The target was the polymerase nucleotidyl transferase domain-containing protein from Caenispirillum salinarum, possibly a single domain of it.

Target sequence: MDVVRERQVAARRARAVAAARAIAAEHAALGIETWVFGSLVSGRFGVASDLDLAVRCPHARKYAIESRAQEIAGDIPVEIAYLDELREPWTSRILSEMVDAASLR

Starting nanobody (VHH), numbered sequentially along the chain: QVQLQESGGGLVQAGGSLRLSCAASGSISDSNWVGWYRQAPGKQREFVAISLSGGALYAGSVKGRFTISRDNAKNTVYLQMNSLEPEDTAVYYCNVRRGGVDYWGQGTQVTVSA

Computed backbone of the complex, before any changes:
Amino acid sequence: MDVVRERQVAARRARAVAAARAIAAEHAALGIETWVFGSLVSGRFGVASDLDLAVRCPHARKYAIESRAQEIAGDIPVEIAYLDELREPWTSRILSEMVDAASLR
Amino acid sequence: QVQLQESGGGLVQAGGSLRLSCAASGSISDSNWVGWYRQAPGKQREFVAISLSGGALYAGSVKGRFTISRDNAKNTVYLQMNSLEPEDTAVYYCNVRRGGVDYWGQGTQVTVSA
């Protein structure tokens, strides 16, 4: 049971990392910068964890980027924080945690 | 590895202006993240301004008064600080993030007197 759970978490994390990189690449082609934060960065990514992304994008693009990101991530829920809309203490927390997707292991 | 050196801090009266500079030892042209943070006595370090590829992001308390800029040819980041208030008193730190690694300067003191 514990070994099976550990393998399931590791496989899920690997899918999340791959999704983050693919999402960031598609966003970059559109001129949209994407960052990763939360449990994927801290090492606490588990079976119930979301893929947490921070972006800067125009309001008009929100539905499209959310829809496409979720399509890429499959069954892993994607949560997007919009950097221009954050308030403290969330702004400072996310800025301190976030990394580009290429930095993920 | 990037080394950062801040300058331009000092004592100024409320309502005054200062321009901070941050010289980087290596190229910053490939960095999508250059910024300024500050830390007042007894408080946690807080973000002030960050220059991202899509434009600058400012803390609400400094928006409209502070302007971040960079000169990639000179590997230098600037913070223009106008309409200074005593609440702006802090040590200001330059920050560059490259490849997921944060580089910090030593800090420069800004003191705003009433």
């Amino acid at each position: 049971m514990d070994v099976v759970r550990e393998r399931q978490v590791a496989a899920r994390r690997a899918r999340a990392v791959a999704a983050a990189r693919a999402i960031a690449a598609e966003h970059a082609a559109l001129g949209i910068e994407t960052w990763v934060f939360g449990s994927l960065v801290s090492g606490r990514f588990g079976v119930a964890s979301d893929l947490d992304l921070a972006v800067r994008c125009p309001h008009a693009r929100k539905y499209a980027i959310e829809s496409r990101a979720q399509e890429i991530a499959g069954d892993i829920p994607v949560e997007i924080a919009y950097l221009d809309e954050l308030r403290e203490p969330w702004t400072s927390r996310i800025l301190s945690e976030m990394v580009d997707a290429a930095s993920l292991r | 590895q990037v080394q950062l050196q801040e300058s331009g801090g000092g004592l100024v009266q409320a309502g005054g202006s200062l321009r901070l500079s941050c010289a980087a030892s290596g190229s910053i042209s490939d960095s999508n993240w250059v910024g300024w943070y500050r830390q007042a006595p007894g408080k946690q370090r807080e973000f002030v301004a960050i220059s991202l590829s899509g434009g600058a992001l400012y803390a609400g308390s400094v928006k409209g008064r502070f302007t971040i800029s960079r000169d990639n040819a000179k590997n230098t980041v600037y913070l223009q600080m106008n309409s200074l208030e005593p609440e702006d008193t802090a040590v200001y730190y330059c920050n560059v993030r490259r490849g997921g690694v944060d580089y910090w300067g030593q800090g420069t003191q800004v003191t705003v007197s009433a």

All structures and binding outcomes here were computed by a prediction model, and none was measured in the lab.

## Design 1: W33D

The starting nanobody served as the first template, meaning the best design so far. W33D replaced a CDR1 tryptophan that rested against target W35, L95 and M98. Relative to the template, predicted binding deteriorated. The model could not place the variant reliably, probably because these greasy residues offered nothing to offset burying a carboxylate.

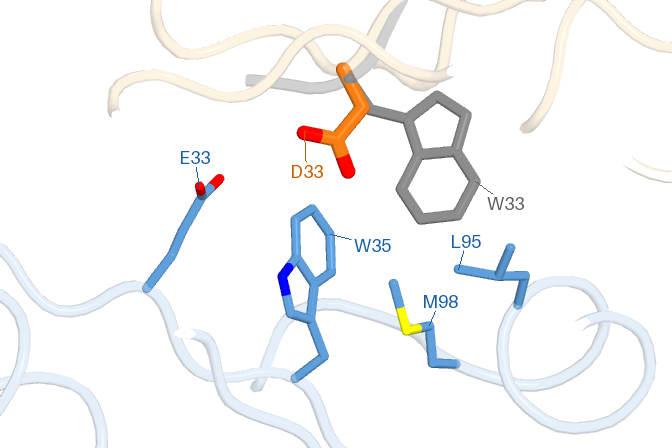
W33D on the template's pose near target W35, L95 and M98, with the old side chain gray, the new one orange and target residues blue. The close-ups each come from a single predicted structure, whose polar contacts are dashed; the text goes by what most predictions agree on, which may be fewer bonds.

## Design 2: G54R+G55E+L57Q

In CDR2, G54 grazed target E33 and R56, G55 made a backbone hydrogen bond to target R56, and L57 lay against target L83 and L95. According to the prediction, these mutations made the binder worse at holding the target. No dependable pose emerged. Losing two flexible glycines or a hydrophobic contact could each have been responsible.

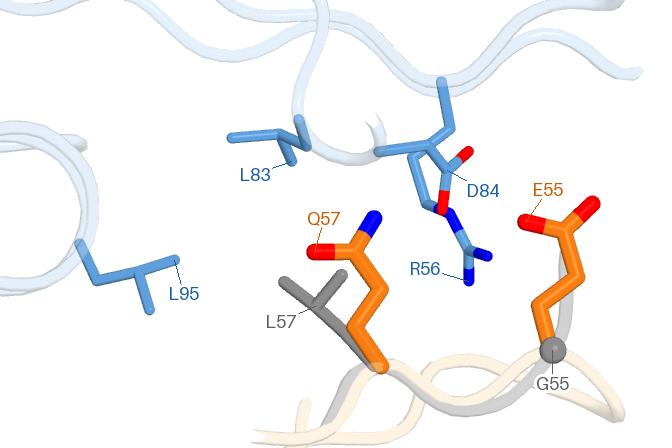
G55E and L57Q on the template's pose, with target R56, L83, D84 and L95.

## Design 3: A56P

A56, in CDR2, formed a backbone hydrogen bond with target R56. Carrying A56P, the binder improved in predicted binding and became the template. Proline kept that bond, and its neighbor L57 gained contact with target R56. Proline restricts the backbone, so it may have steadied the loop in a useful shape.

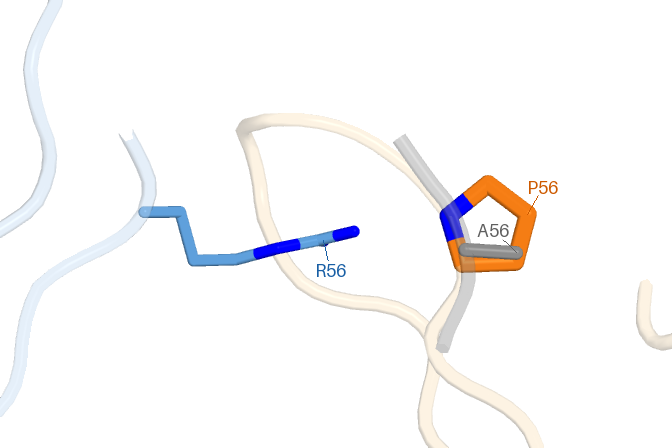
A56P beside target R56.

## Design 4: N32S+L52E+G54N+P56W

N32 in CDR1 and L52 in CDR2 both leaned on target W35, while G54 and P56 made backbone hydrogen bonds to target E33 and R56, respectively. Predicted binding deteriorated sharply against the template, and the binder's position became uncertain. A charge next to the target's tryptophan was one suspect, but four simultaneous mutations left the cause open.

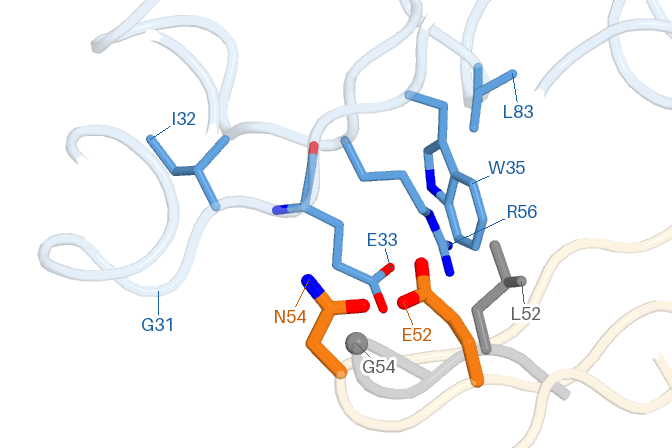
L52E and G54N on the template's pose, near target E33, W35 and R56.

## Design 5: S53D

S53, in CDR2, was hydrogen-bonded to target E33 through both backbone and side chain. The prediction had S53D making the binder much worse at holding the target, with no trustworthy pose. Aspartate likely replaced a hydroxyl that could donate a hydrogen bond with a negative charge that repelled the glutamate.

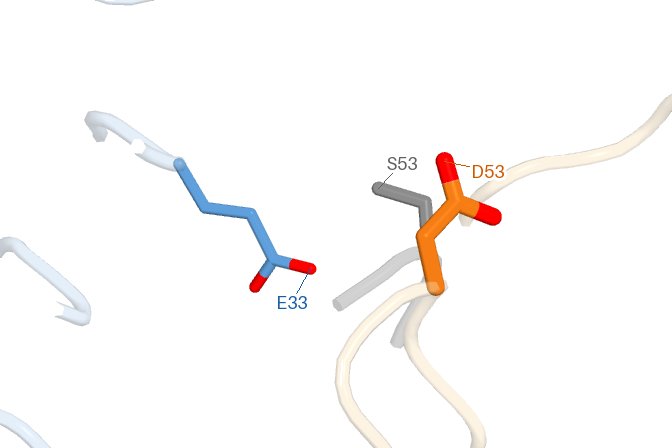
S53D next to target E33.

## Design 6: R97N

R97 reached from CDR3 to hydrogen-bond with the backbone of target L95 and M98. With R97N, the binder was severely impaired in predicted binding, and the model found no convincing complex. Asparagine can also donate hydrogen bonds, but it is uncharged and was probably too short to reach those carbonyls.

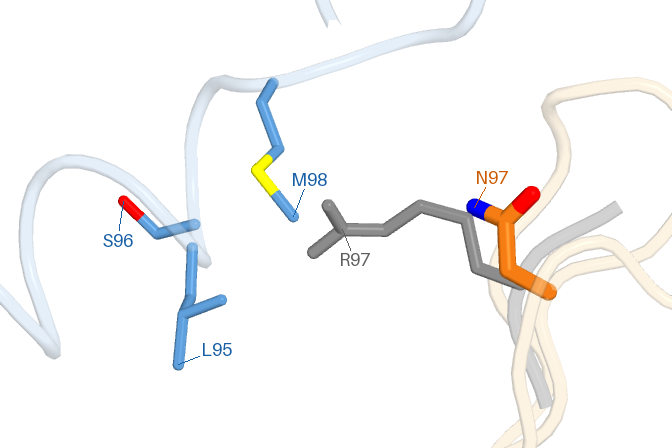
R97N on the template's pose, with target L95, S96 and M98.

## Design 7: L57V

L57 sat against target R56, L83 and L95. On changing it to valine, predicted binding fell far below the template's, leaving no reliable pose. Valine is hydrophobic too, but it is shorter and branches close to the backbone, so it presumably could not fill the same space.

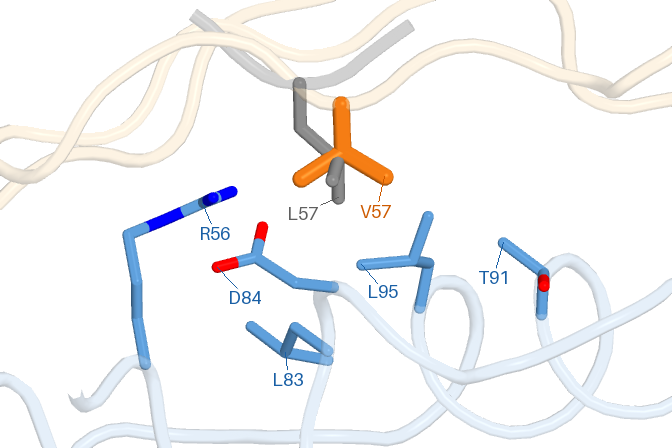
L57V among target R56, L83, D84, T91 and L95.

## Design 8: S31A+W33I+R97K

S31, in CDR1, had no lasting target contact. W33 covered target W35, L95 and M98, and R97 bonded to the backbone of target L95 and M98. According to the prediction, the trio made the binder better at holding the target, and it became the template.

A31 remained out of contact, and I33 touched only target W35. K97 bonded to the backbone of target L95 and S96 and rested on the latter, while framework F47 gained packing and a backbone hydrogen bond with target S92. Lysine preserved a long, positive donor, and the smaller residue at 33 may have let the binder settle differently, though neither was tested alone.

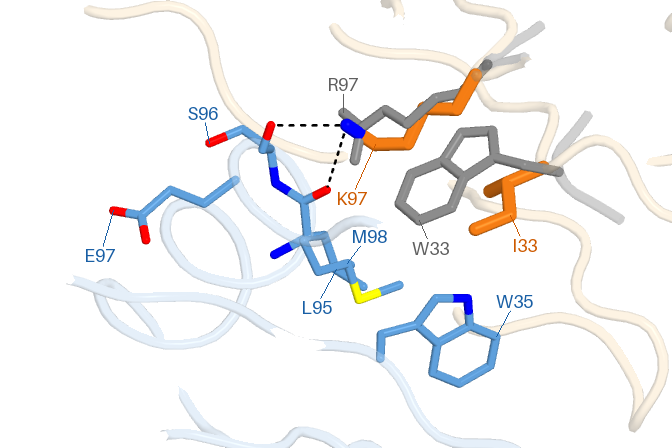
W33I and R97K with target W35 and L95 through M98.

## Design 9: D30S

D30, in CDR1, made no consistent contact with the target. Carrying D30S, the binder was essentially unchanged in predicted binding, and the template stayed. Serine made no steady contact either, suggesting that this position lay outside the interface.

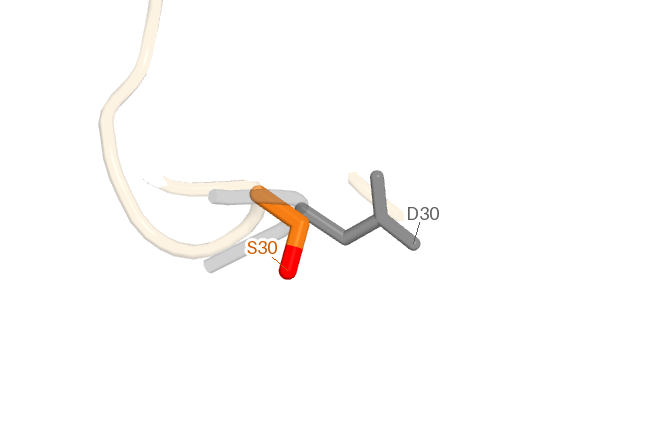
D30S, with no target residue close enough to draw.

## Design 10: G55A+G99P+G100P

G55 had a backbone hydrogen bond to target R56. In CDR3, G99 brushed target S103 and G100 made a backbone hydrogen bond to it. Relative to the template, predicted binding deteriorated greatly, and no clear pose remained. Glycine permits backbone angles that other residues disfavor, so the adjacent prolines may have distorted CDR3, or the alanine may have strained CDR2.

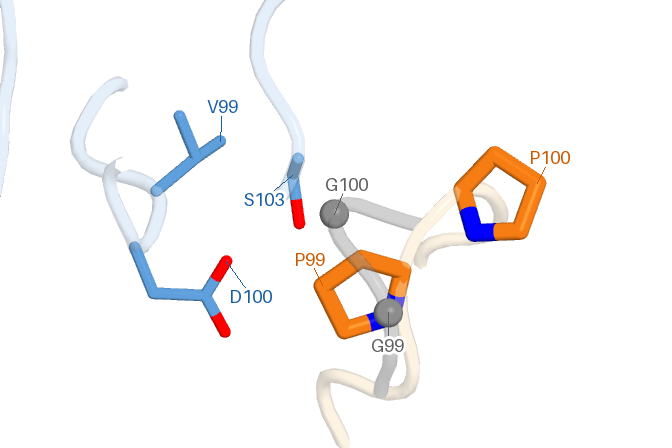
G99P and G100P on the template's pose, with target V99, D100 and S103.

## Design 11: L57W

In the current template, L57 contacted target R56 and L83. The prediction was that L57W made the binder worse at holding the target.

The tryptophan touched target L83 and L95 but not R56. Framework Y37 gained hydrogen bonds to the backbone of target L95 and S96, and binder W104 met target S96. However, the backbone bonds from G55 to target R56 and from G100 to target S103 disappeared. The bulky ring seems to have shifted the binder at a net cost.

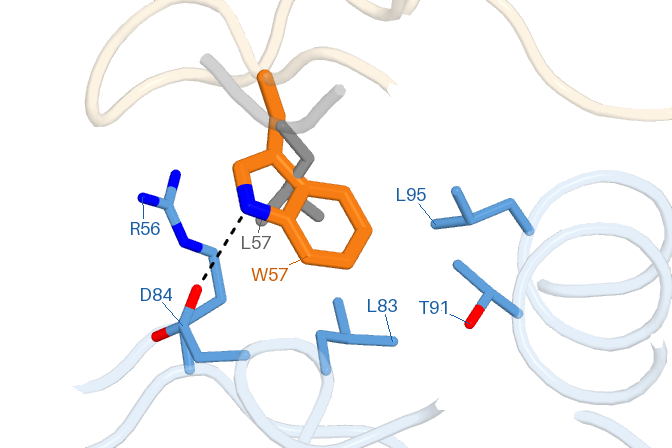
L57W among target R56, L83, D84, T91 and L95.

## Design 12: L52I

L52 lay against target W35 and R56. Carrying L52I, the binder was greatly improved in predicted binding and took over as the template.

Isoleucine contacted target E33, W35 and M98. In addition, N32 packed against target W35, I33 reached target M98, and Y37 bonded to the backbone of target S96. The two side chains are isomers, so the gain probably came from shape, with the relocated branch fitting better around the target's tryptophan.

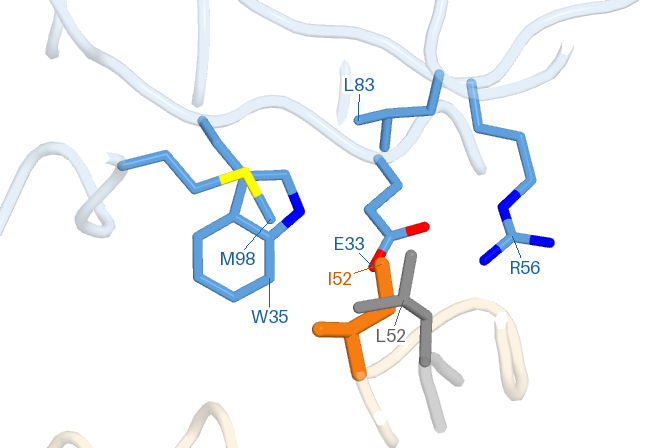
L52I with target E33, W35, R56, L83 and M98.

## Design 13: G54L+P56V+G100E

G54 and G100 made backbone hydrogen bonds to target E33 and S103, respectively, while P56 now only skimmed target R56. Predicted binding deteriorated steeply relative to the template.

Both bonds survived, and V56 stayed marginal. L54 added packing against target E33, K97 touched target S96, and E100 contacted target S103 and formed a salt bridge with target R105. Meanwhile, N32 lost target W35, and I52 lost target E33 and M98. The new contacts apparently did not make up for looser central packing, though no one mutation could be blamed.

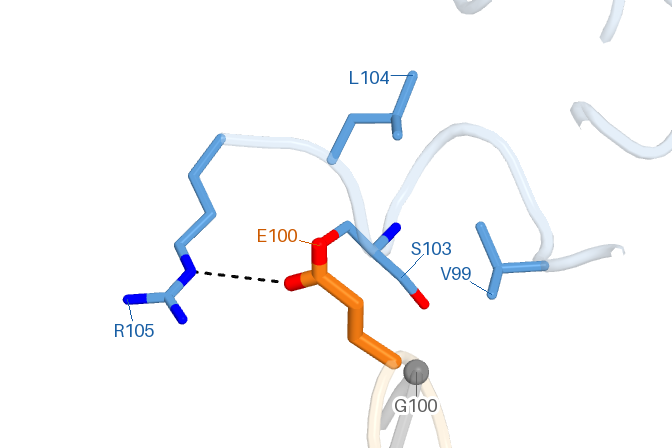
G100E with target V99, S103, L104 and R105.

## Design 14: D102I

D102, in CDR3, had only a glancing contact with target S96. According to the prediction, D102I left the binder about as good at holding the target as before, so the template was kept.

Isoleucine settled against target E97 and V99, N32 reached target D100, and Y37 and K97 each gained a hydrogen bond to the backbone of target L95. The contacts did not explain the lack of improvement.

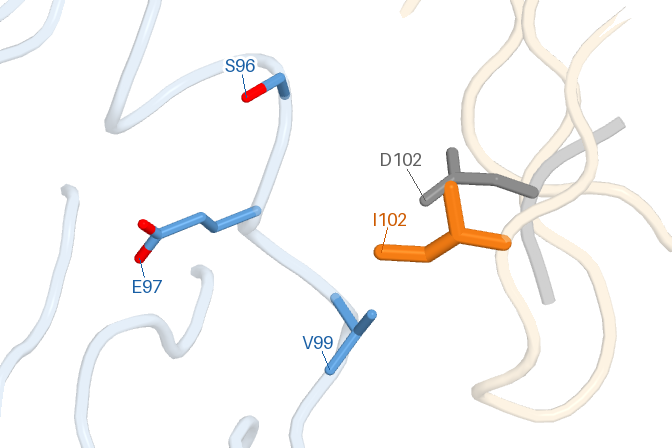
D102I near target S96, E97 and V99.

## Design 15: I33A+I52L+R98L+D102I

I33 touched target W35 and M98, and I52 touched those two plus target E33. In CDR3, R98 had no stable contact and D102 just grazed target S96. With these four mutations, the binder improved in predicted binding and became the template.

A33 and L52 each kept only target W35, L98 made no steady contact, and I102 lay against target E97 and V99. N32 gained target D100, S53 packed against target E33, and Y37 bonded to the backbone of target L95, while G100 lost its bond to target S103. Since D102I alone had been neutral and this design undid the favorable L52I, the best side chain at one position probably depended on the others.

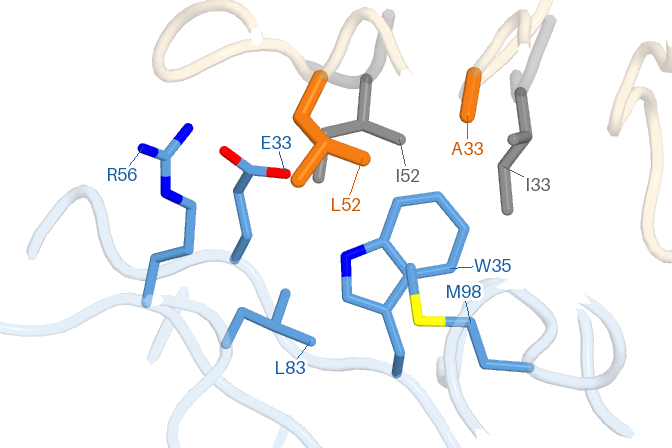
I33A and I52L near target E33, W35 and M98.

## Design 16: A33W+L52I+S53N+I102D

A33 and L52 rested on target W35, S53 touched and hydrogen-bonded to target E33, and I102 contacted target E97 and V99. Relative to the template, predicted binding dropped drastically, and the model could not settle on a pose. W33, I52 and D102 had each been tolerated earlier, which cast suspicion on S53N, although crowding between W33 and I52 was also possible.

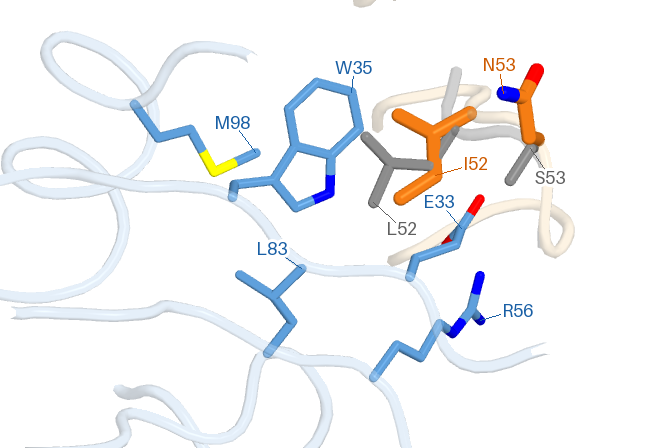
L52I and S53N near target E33, W35 and R56.

## Design 17: L57R

L57 still lay against target R56 and L83. The model predicted that L57R made the binder far worse at holding the target, and it gave no credible pose. The mutation probably put a positive charge beside the target's arginine while giving up a close hydrophobic fit.

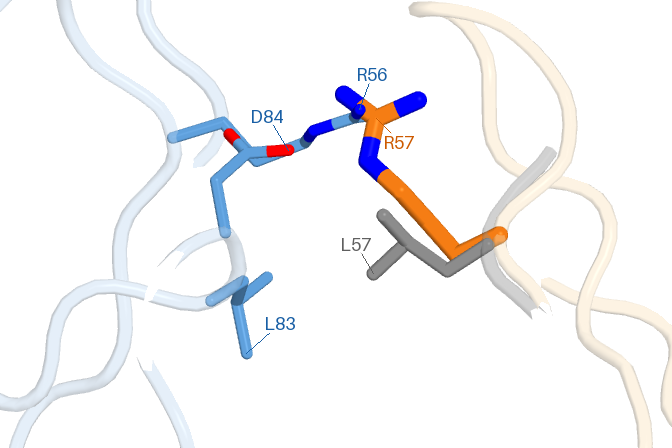
L57R on the template's pose, with target R56, L83 and D84.

## Design 18: L52E

L52 had target W35 as its only packing partner. Carrying L52E, the binder was heavily impaired in predicted binding and could not be placed with confidence. Glutamate likely suited neither the aromatic ring nor the nearby negative charge of target E33. This mutation alone might therefore have been enough to account for design 4.

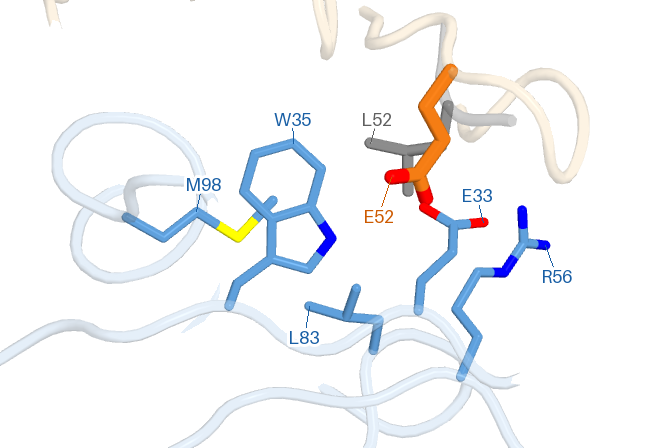
L52E on the template's pose, near target E33, W35 and M98.

## What the predictions favor

The best overall was design 15, with a confidently modelled interface and far better predicted binding than the start. Its net mutations were S31A+W33A+A56P+R97K+R98L+D102I.

Final sequence: QVQLQESGGGLVQAGGSLRLSCAASGSISDANAVGWYRQAPGKQREFVAISLSGGPLYAGSVKGRFTISRDNAKNTVYLQMNSLEPEDTAVYYCNVKLGGVIYWGQGTQVTVSA

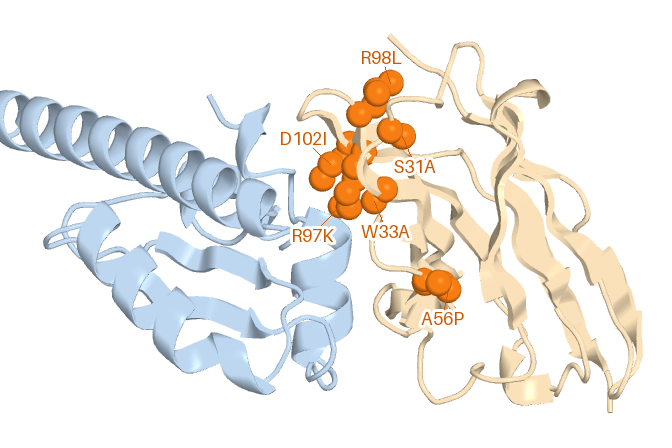
The final complex, with the target pale blue, the binder pale orange and side chains that differ from the start as orange spheres.

Around target W35, the predictions favor nonpolar side chains at binder positions 33 and 52, chosen together. The smaller isoleucine and alanine at 33 appeared in improved designs, though only alongside other mutations, and either leucine or isoleucine served at 52, depending on context.

In the rest of CDR2, they favor S53 as a small hydrogen-bond donor to target E33, proline at 56, and leucine at 57 against target R56 and L83. Glycines 54 and 55 supplied backbone bonds to target E33 and R56, and every design that replaced either fared worse, though always with other mutations present.

Along target T91 to M98, they favor a long, positive residue at binder position 97, lysine or arginine, to bond with the backbone. Framework Y37, F47 and W104 also contacted this stretch but were never varied. Isoleucine at binder position 102 added contacts without helping by itself, and position 30 appeared to matter little.

The things to avoid, by these predictions, are acidic residues at binder positions 33, 52 and 53, a short side chain at 97, and anything shorter, bulkier or charged in place of L57. Paired prolines at 99 and 100 are also suspect.